Side-chain changes in a nanobody against a bacterial DUF4326 protein

The target is a bacterial DUF4326 domain-containing protein: MPTRIQRRRTKGWRMPPNTKYVGRPTQWGNPFTVGEEIPFLPGRKVADKRHAFSLFVGHAPLQAQLVIATRMNLRGFDLACWCPLDQPCHADVLLEIANA

The starting binder is a nanobody of 120 residues: DVQLVESGGGLVQAGGSLRLSCAASGFTVSKYWMYWGRQAPGKGREWVSFILPLRGITAYASSVKGRFTISRDNAKNTLYLQMNNLKPEDTALYYCAKLDLRYDPPLISWGQGTQVTVSS

Backbone model:
Amino acid sequence: MPTRIQRRRTKGWRMPPNTKYVGRPTQWGNPFTVGEEIPFLPGRKVADKRHAFSLFVGHAPLQAQLVIATRMNLRGFDLACWCPLDQPCHADVLLEIANA
Amino acid sequence: DVQLVESGGGLVQAGGSLRLSCAASGFTVSKYWMYWGRQAPGKGREWVSFILPLRGITAYASSVKGRFTISRDNAKNTLYLQMNNLKPEDTALYYCAKLDLRYDPPLISWGQGTQVTVSS
Repeated sequence: MPTRIQRRRTKGWRMPPNTKYVGRPTQWGNPFTVGEEIPFLPGRKVADKRHAFSLFVGHAPLQAQLVIATRMNLRGFDLACWCPLDQPCHADVLLEIANA
Repeated sequence: DVQLVESGGGLVQAGGSLRLSCAASGFTVSKYWMYWGRQAPGKGREWVSFILPLRGITAYASSVKGRFTISRDNAKNTLYLQMNNLKPEDTALYYCAKLDLRYDPPLISWGQGTQVTVSS
């Protein structure tokens, strides 16, 4: 079962084999940025990382091109981002889309 | 055939609680991206809560976070929405949905819905 991997800046850390980075600036990055306006709700900002995650859950599966690309390119790979593993992250959503 | 049958709606006073059920047939609930949506009078449909198949990760709309809880009972093939501290703004037709990402565009299958009315 593919899993989420935390990318780190520590000395000696290397991307594991069979792993793809899905953070910014890749096409896989969560477009909902903490502190920035929500594109379809003017005047409303993304409050925190949990809010950004929830917005991505509702947004990503309805983007047909993203769903297709995710299945074609990410299926079977572990997915890396910067988020701590004890917190939900957009990569969790991509794992669900790719491997469902 | 895929069928989704919602129940548990009704009239409740503000501050009250309701538990909605969605009995599913024709597919296994735990294998699909499942959600509760709602539609208030004069409004478009909005998603309320999701539960993801592989890891059971849940997500909530900001308007219901901390008050609503989505869950599933795999033995009964049933999806639930526990709604606490209900507000008049929660008045809507609530429906469960199955999202099938194998299709392009993704195929959404919905139930008929169950009415929730919250009096002030």

The site is mostly helical. Target residues F53, V57, P61 and V93 offer a nonpolar surface, as do A64, V67 and I68, while R50, R71, D92 and E96 supply charges. The nanobody meets them with its three binding loops, CDR1, CDR2 and CDR3, and a little of its framework. Residues are numbered sequentially along each chain, without an antibody numbering scheme. All structures and binding effects here are computed, and none is measured. Each round alters the best design so far, called the parent.

What happens when the binder goes from L to R at position 52 and from D to E at position 104? L52 in CDR2 rests against target E96, while D104 in CDR3 only grazes target A64 and I68. The pair is expected to reduce affinity, and the starting design remains the parent. The variant cannot be placed reliably on the target, and neither change can be blamed alone.

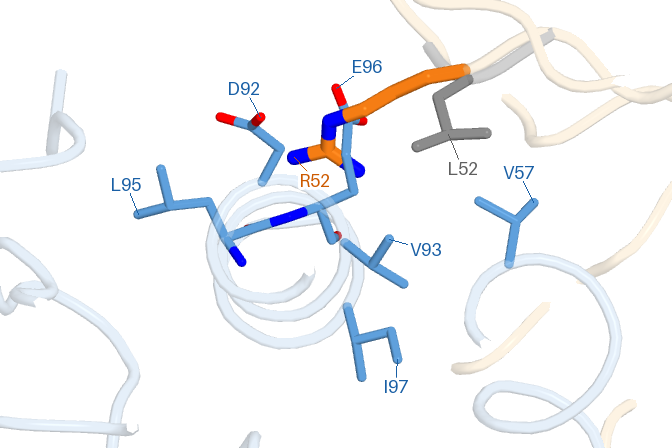
L to R at position 52 is overlaid on the parent's pose near target V57, D92 and E96, with the old side chain gray, the new one orange and target residues blue. Dashes in these pictures mark polar contacts in a single prediction; only those that persist from model to model count as bonds in the text.

How does P to I at position 53 fare? This CDR2 proline lies against target E96. The variant is superior by the score and becomes the parent. I53 makes a backbone hydrogen bond to E96, and binder R55 loses its own. Binder W33 also gains a hydrogen bond to E96, while binder Y103 and P106 engage target R71 and P61, respectively. Removing proline frees a backbone NH and probably lets the loop settle differently.

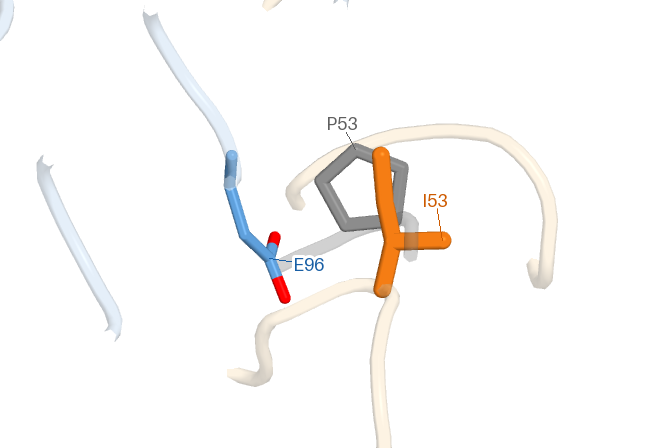
P to I at position 53 is shown beside target E96.

Does I to L at position 57 matter? The CDR2 isoleucine touches target F53 and D92. The change is expected to enhance affinity greatly, and it is carried forward. L57 keeps both partners and also reaches target P88. The two side chains are equal in size, so the gain probably comes from shape, with leucine branching farther from the backbone.

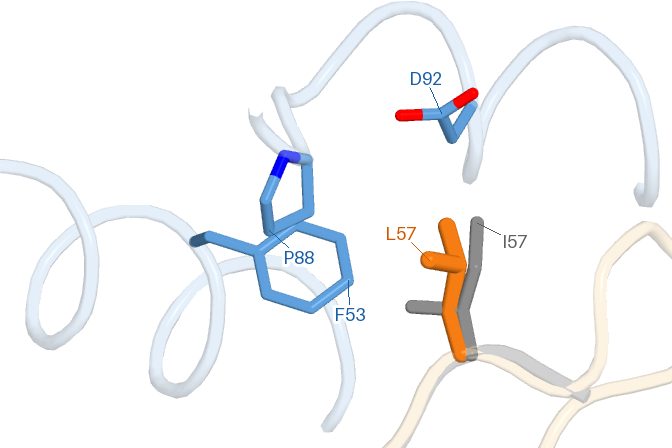
I to L at position 57 appears among target F53, P88 and D92.

What about I to A at position 53 together with L to I at position 57? Binder I53 bonds through its backbone to target E96, and L57 touches target F53, P88 and D92. This variant is inferior by the score and is set aside. Both positions keep their partners, though binder W33 loses target V57. The result agrees with a preference for leucine at 57, but the alanine may contribute too.

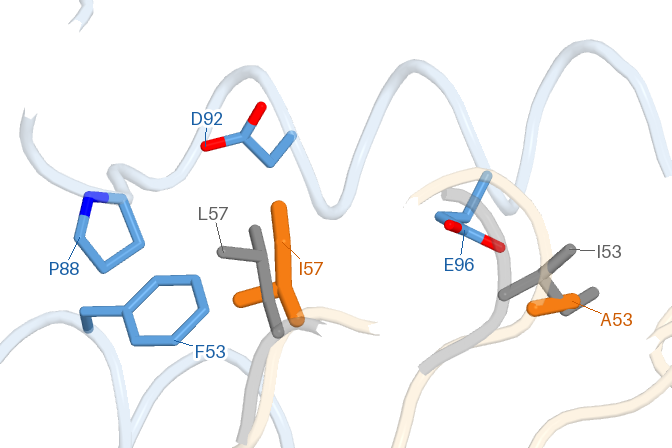
I to A at position 53 and L to I at position 57 are shown with target F53, P88, D92 and E96.

What follows from F to W at position 50? The CDR2 phenylalanine lies over target V57 and G58. Affinity is expected to fall sharply, so F50 stays. Tryptophan touches the same two residues. Glycine lets a ring come close to the target helix, and a larger ring may fit that tight space poorly.

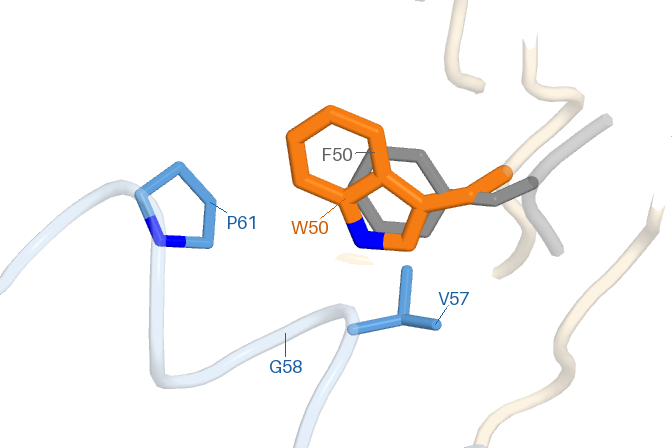
F to W at position 50 is drawn with target V57, G58 and P61.

How does the binder respond to L to P at position 101? This CDR3 leucine contacts target E96 and I97 and makes a backbone hydrogen bond to target R71. The variant is far inferior by the score and is dropped. No dependable binding position emerges. Proline restricts the backbone and may bend the loop away from its partners.

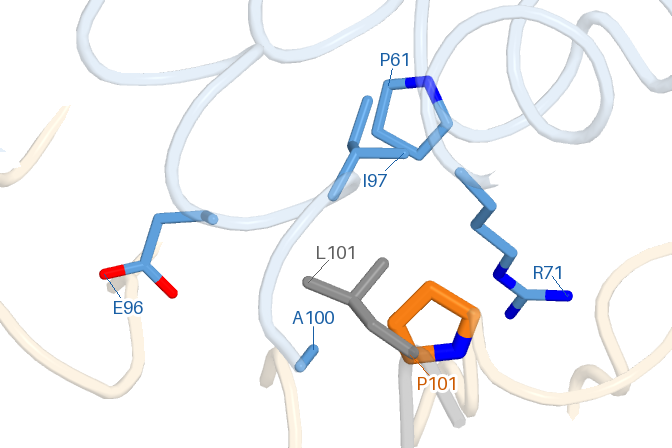
L to P at position 101 is shown near target P61, R71, E96 and I97.

What does L to D at position 52 do? In the parent, the leucine sits against target V57 and E96. The change is expected to reduce affinity greatly, and L52 is kept. The variant's placement is uncertain, but aspartate would plausibly remove nonpolar contact with V57 and put a negative charge beside E96.

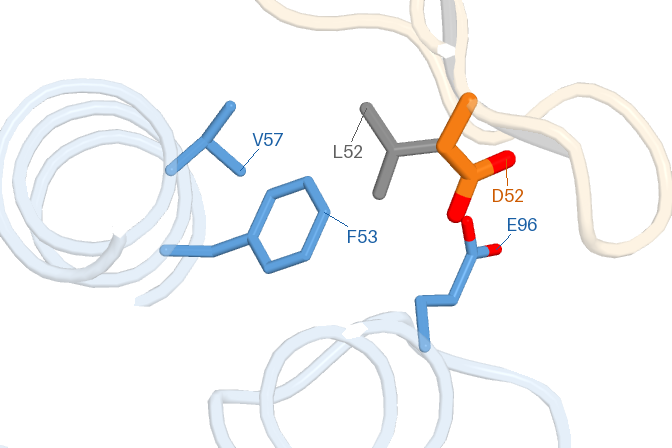
L to D at position 52 is overlaid on the parent's pose beside target F53, V57 and E96.

And L to N at position 54? This CDR2 leucine touches target E96 and forms a backbone hydrogen bond with it. Predicted affinity is about the same, and the parent stands. Asparagine preserves both interactions, suggesting that the backbone matters more here than the side chain.

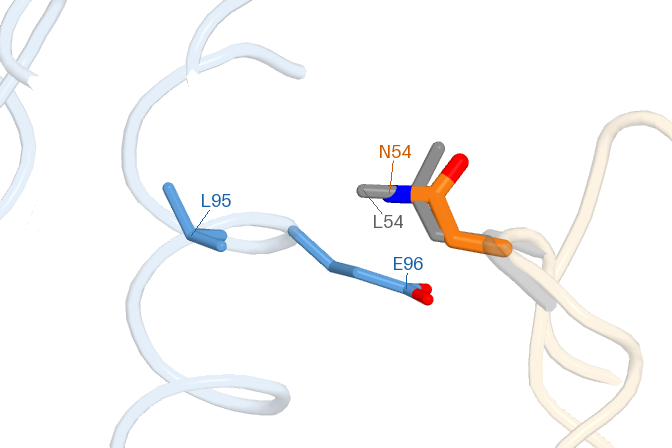
L to N at position 54 appears with target L95 and E96.

What is the effect of A to T at position 59? The CDR2 alanine nestles against target S54 and V57. By the score the variant is far inferior, so A59 remains. Threonine keeps those contacts, adds target F53 and hydrogen bonds to S54. The added contacts do not explain the loss, though a branched side chain may sit awkwardly so near the helix.

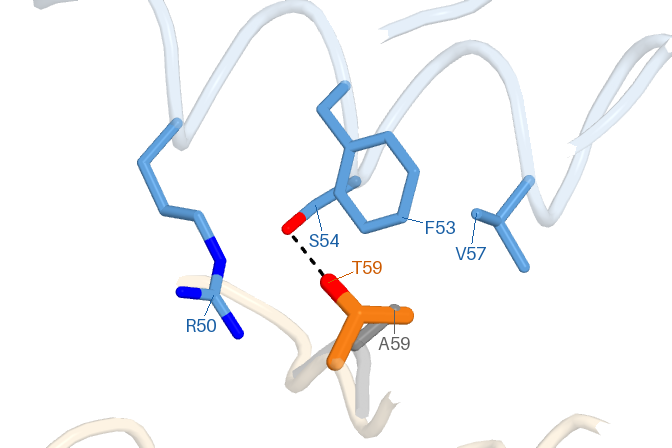
A to T at position 59 is shown among target R50, F53, S54 and V57.

How does R to N at position 55 compare? The CDR2 arginine forms a salt bridge with target D92 but also lies near the positive target R4. The change is expected to reduce affinity and is not kept. Asparagine finds no lasting partner, so the salt bridge seems to be worth more than the repulsion costs.

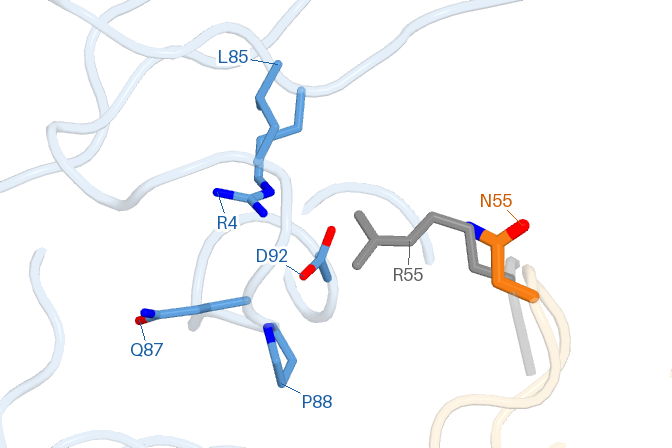
R to N at position 55 is drawn with target R4, P88 and D92.

What comes of T to D at position 58 with Y to W at position 103? T58 in CDR2 only brushes target F53, and Y103 in CDR3 now has little contact with target R71. The pair is inferior by the score, leaving the parent in place. D58 makes a salt bridge and a backbone hydrogen bond with target R50, and W103 makes a backbone hydrogen bond to R71. Binder S62 bonds to target H51, while binder W47 loses target S54. That lost framework contact may matter, but the effects of the two changes cannot be separated.

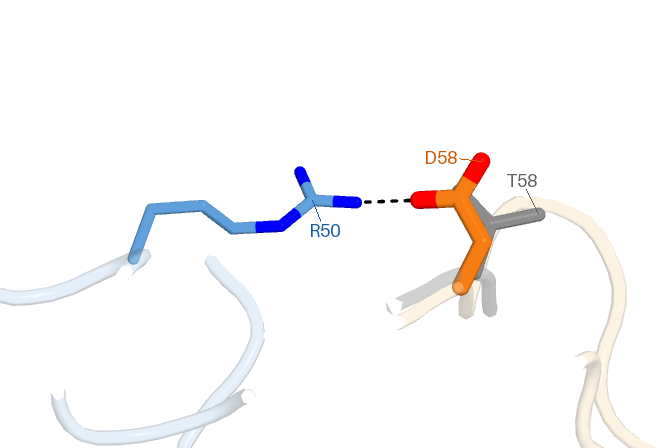
T to D at position 58 is shown beside target R50.

Where does L to Y at position 101 lead? The leucine lies against target E96 and I97, with a backbone hydrogen bond to target R71. A large drop in affinity is expected, and L101 stays. The variant has no trustworthy bound arrangement. Since proline also fares badly, this spot may need both the moderate size and the backbone freedom of leucine.

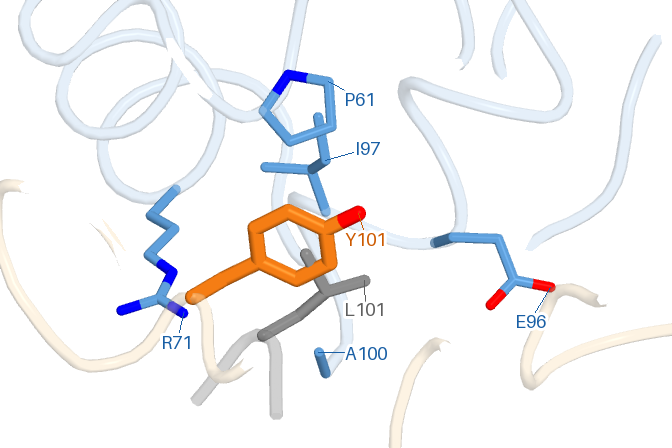
L to Y at position 101 appears near target P61, R71, E96 and I97.

What happens with W to H at position 33? This CDR1 tryptophan spans target V57, P61, V93 and E96 and hydrogen bonds to E96. The variant is far inferior by the score and is discarded. How it would sit is unclear, but the smaller, more polar histidine probably cannot cover the same nonpolar surface.

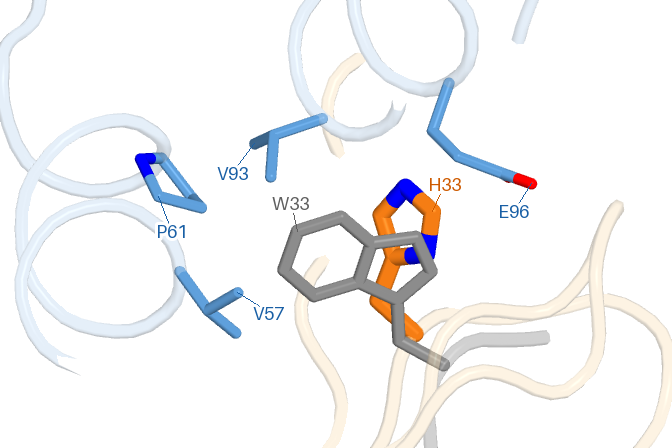
W to H at position 33 is shown with target V57, P61, V93 and E96.

Does F to Y at position 50 make a difference? The parent's ring rests on target V57 and G58. The change is expected to reduce affinity greatly, so F50 is retained. Tyrosine has the same partners, so the contacts offer no explanation. Together with the tryptophan result, this suggests there is little room for anything beyond phenylalanine.

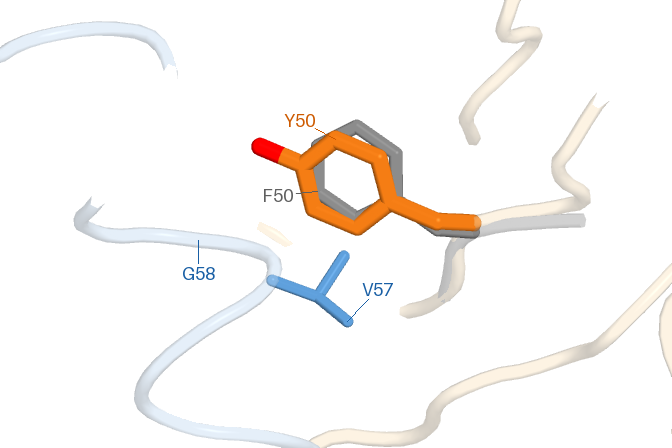
F to Y at position 50 is drawn beside target V57 and G58.

How do I to V at position 53 and D to V at position 104 fare together? Binder I53 has its backbone hydrogen bond to target E96, and D104 now leans on target I68. The pair is expected to enhance affinity, and both changes enter the parent. V53 keeps the hydrogen bond, and V104 contacts target A64, V67 and I68, although binder L101 loses target I97. A nonpolar side chain plausibly suits that patch better than a charged one, but neither change is tested alone.

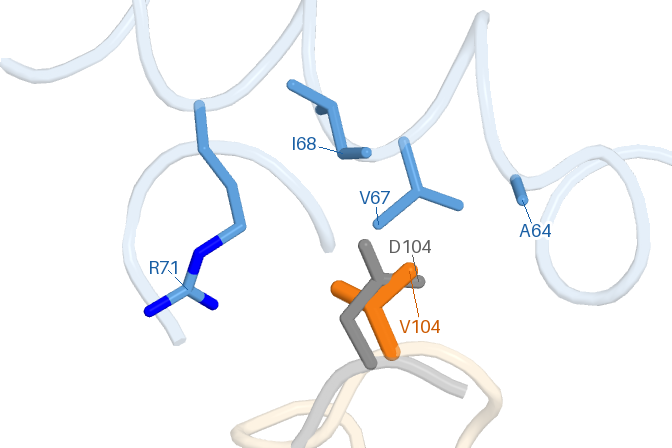
D to V at position 104 is shown among target A64, V67, I68 and R71.

What does A to Y at position 59 bring? The alanine contacts target S54 and V57. The variant is inferior by the score, and alanine stays. Tyrosine touches target R50 and S54 and hydrogen bonds to S54, but gives up V57. Binder F50 and L52 pick up contacts, while binder W47 loses target S54 and G58. The bulky ring appears to shift how its neighbors sit on the helix.

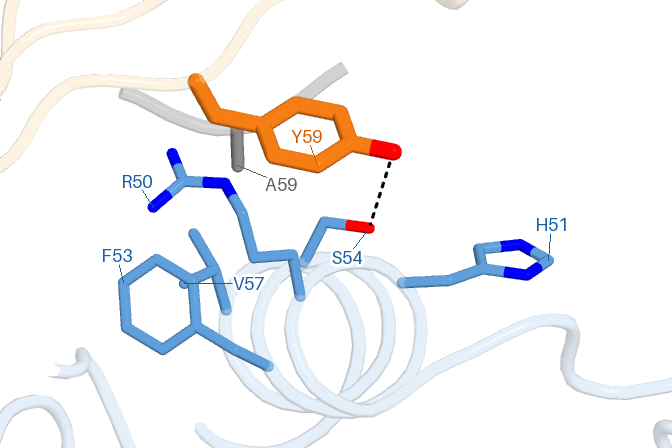
A to Y at position 59 appears with target R50, F53, S54 and V57.

What about L to E at position 57? The leucine sits among target F53, P88 and D92. Affinity is expected to decrease, so L57 is kept. Glutamate still touches F53 and P88 and forms a salt bridge with target R50, while binder R55 gains a hydrogen bond to the backbone of target L85. However, the new charge lies close to target D92, and that repulsion may outweigh the gains.

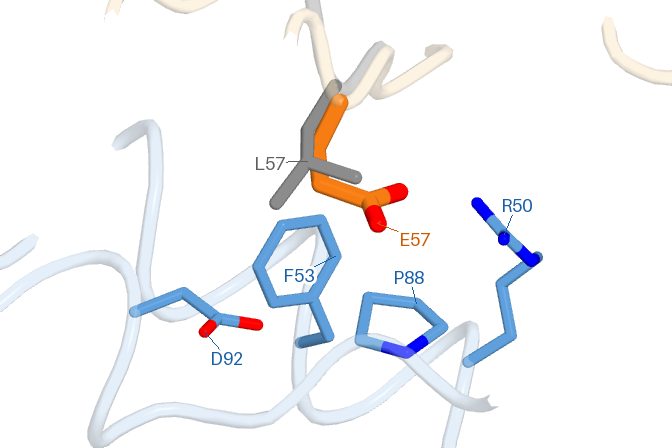
L to E at position 57 is shown with target R50, F53, P88 and D92.

How does T to E at position 58 turn out? In this parent, the threonine makes both backbone and side-chain hydrogen bonds to target R50. The variant is about level by the score, and T58 remains. Glutamate keeps only the backbone bond, which suggests that the side-chain bond contributes little.

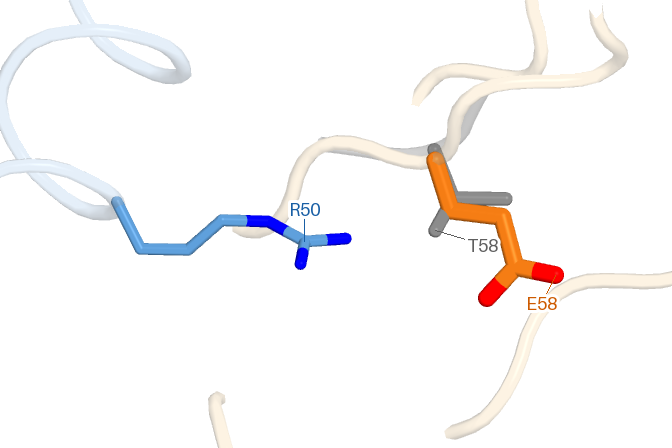
T to E at position 58 is drawn beside target R50.

The best design overall differs from the start by P to V at position 53, I to L at position 57 and D to V at position 104. It is far superior to the start by the score, and its interface is predicted with confidence.

Its sequence is: DVQLVESGGGLVQAGGSLRLSCAASGFTVSKYWMYWGRQAPGKGREWVSFILVLRGLTAYASSVKGRFTISRDNAKNTLYLQMNNLKPEDTALYYCAKLDLRYVPPLISWGQGTQVTVSS

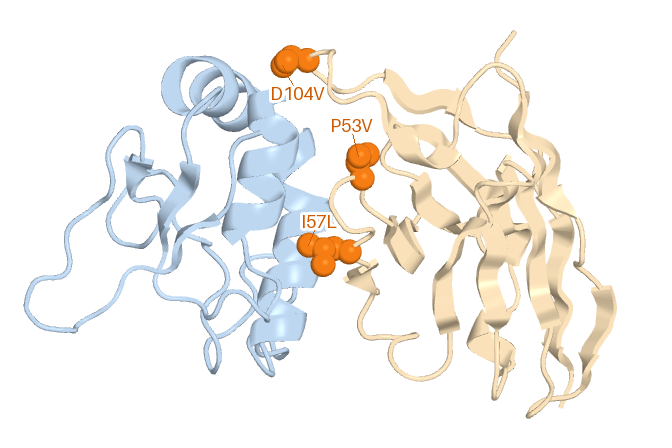
The whole final complex is shown with the target pale blue, the binder pale orange and the side chains that differ from the start as orange spheres.

The predictions favor a closely fitted nonpolar center around target V57 and P61, built from binder W33, F50, L52 and L101, with framework W47 alongside and a small alanine at 59. They favor a CDR2 backbone free to hydrogen bond to target E96 at binder positions 53 and 54, with valine or isoleucine at 53 and some latitude at 54. Leucine is preferred at binder position 57 against target F53 and P88, and arginine at 55 opposite target D92. Valine at binder position 104 appears to suit target A64, V67 and I68, though that evidence comes from a paired change.

The same predictions argue against larger side chains at binder positions 50 and 59, histidine at 33, charge at 52 or an acid at 57, proline at 53, and proline or tyrosine at 101. Several variants gain hydrogen bonds or salt bridges and still lose predicted affinity, so on this target a new polar contact seems to count for less than preserving the nonpolar fit.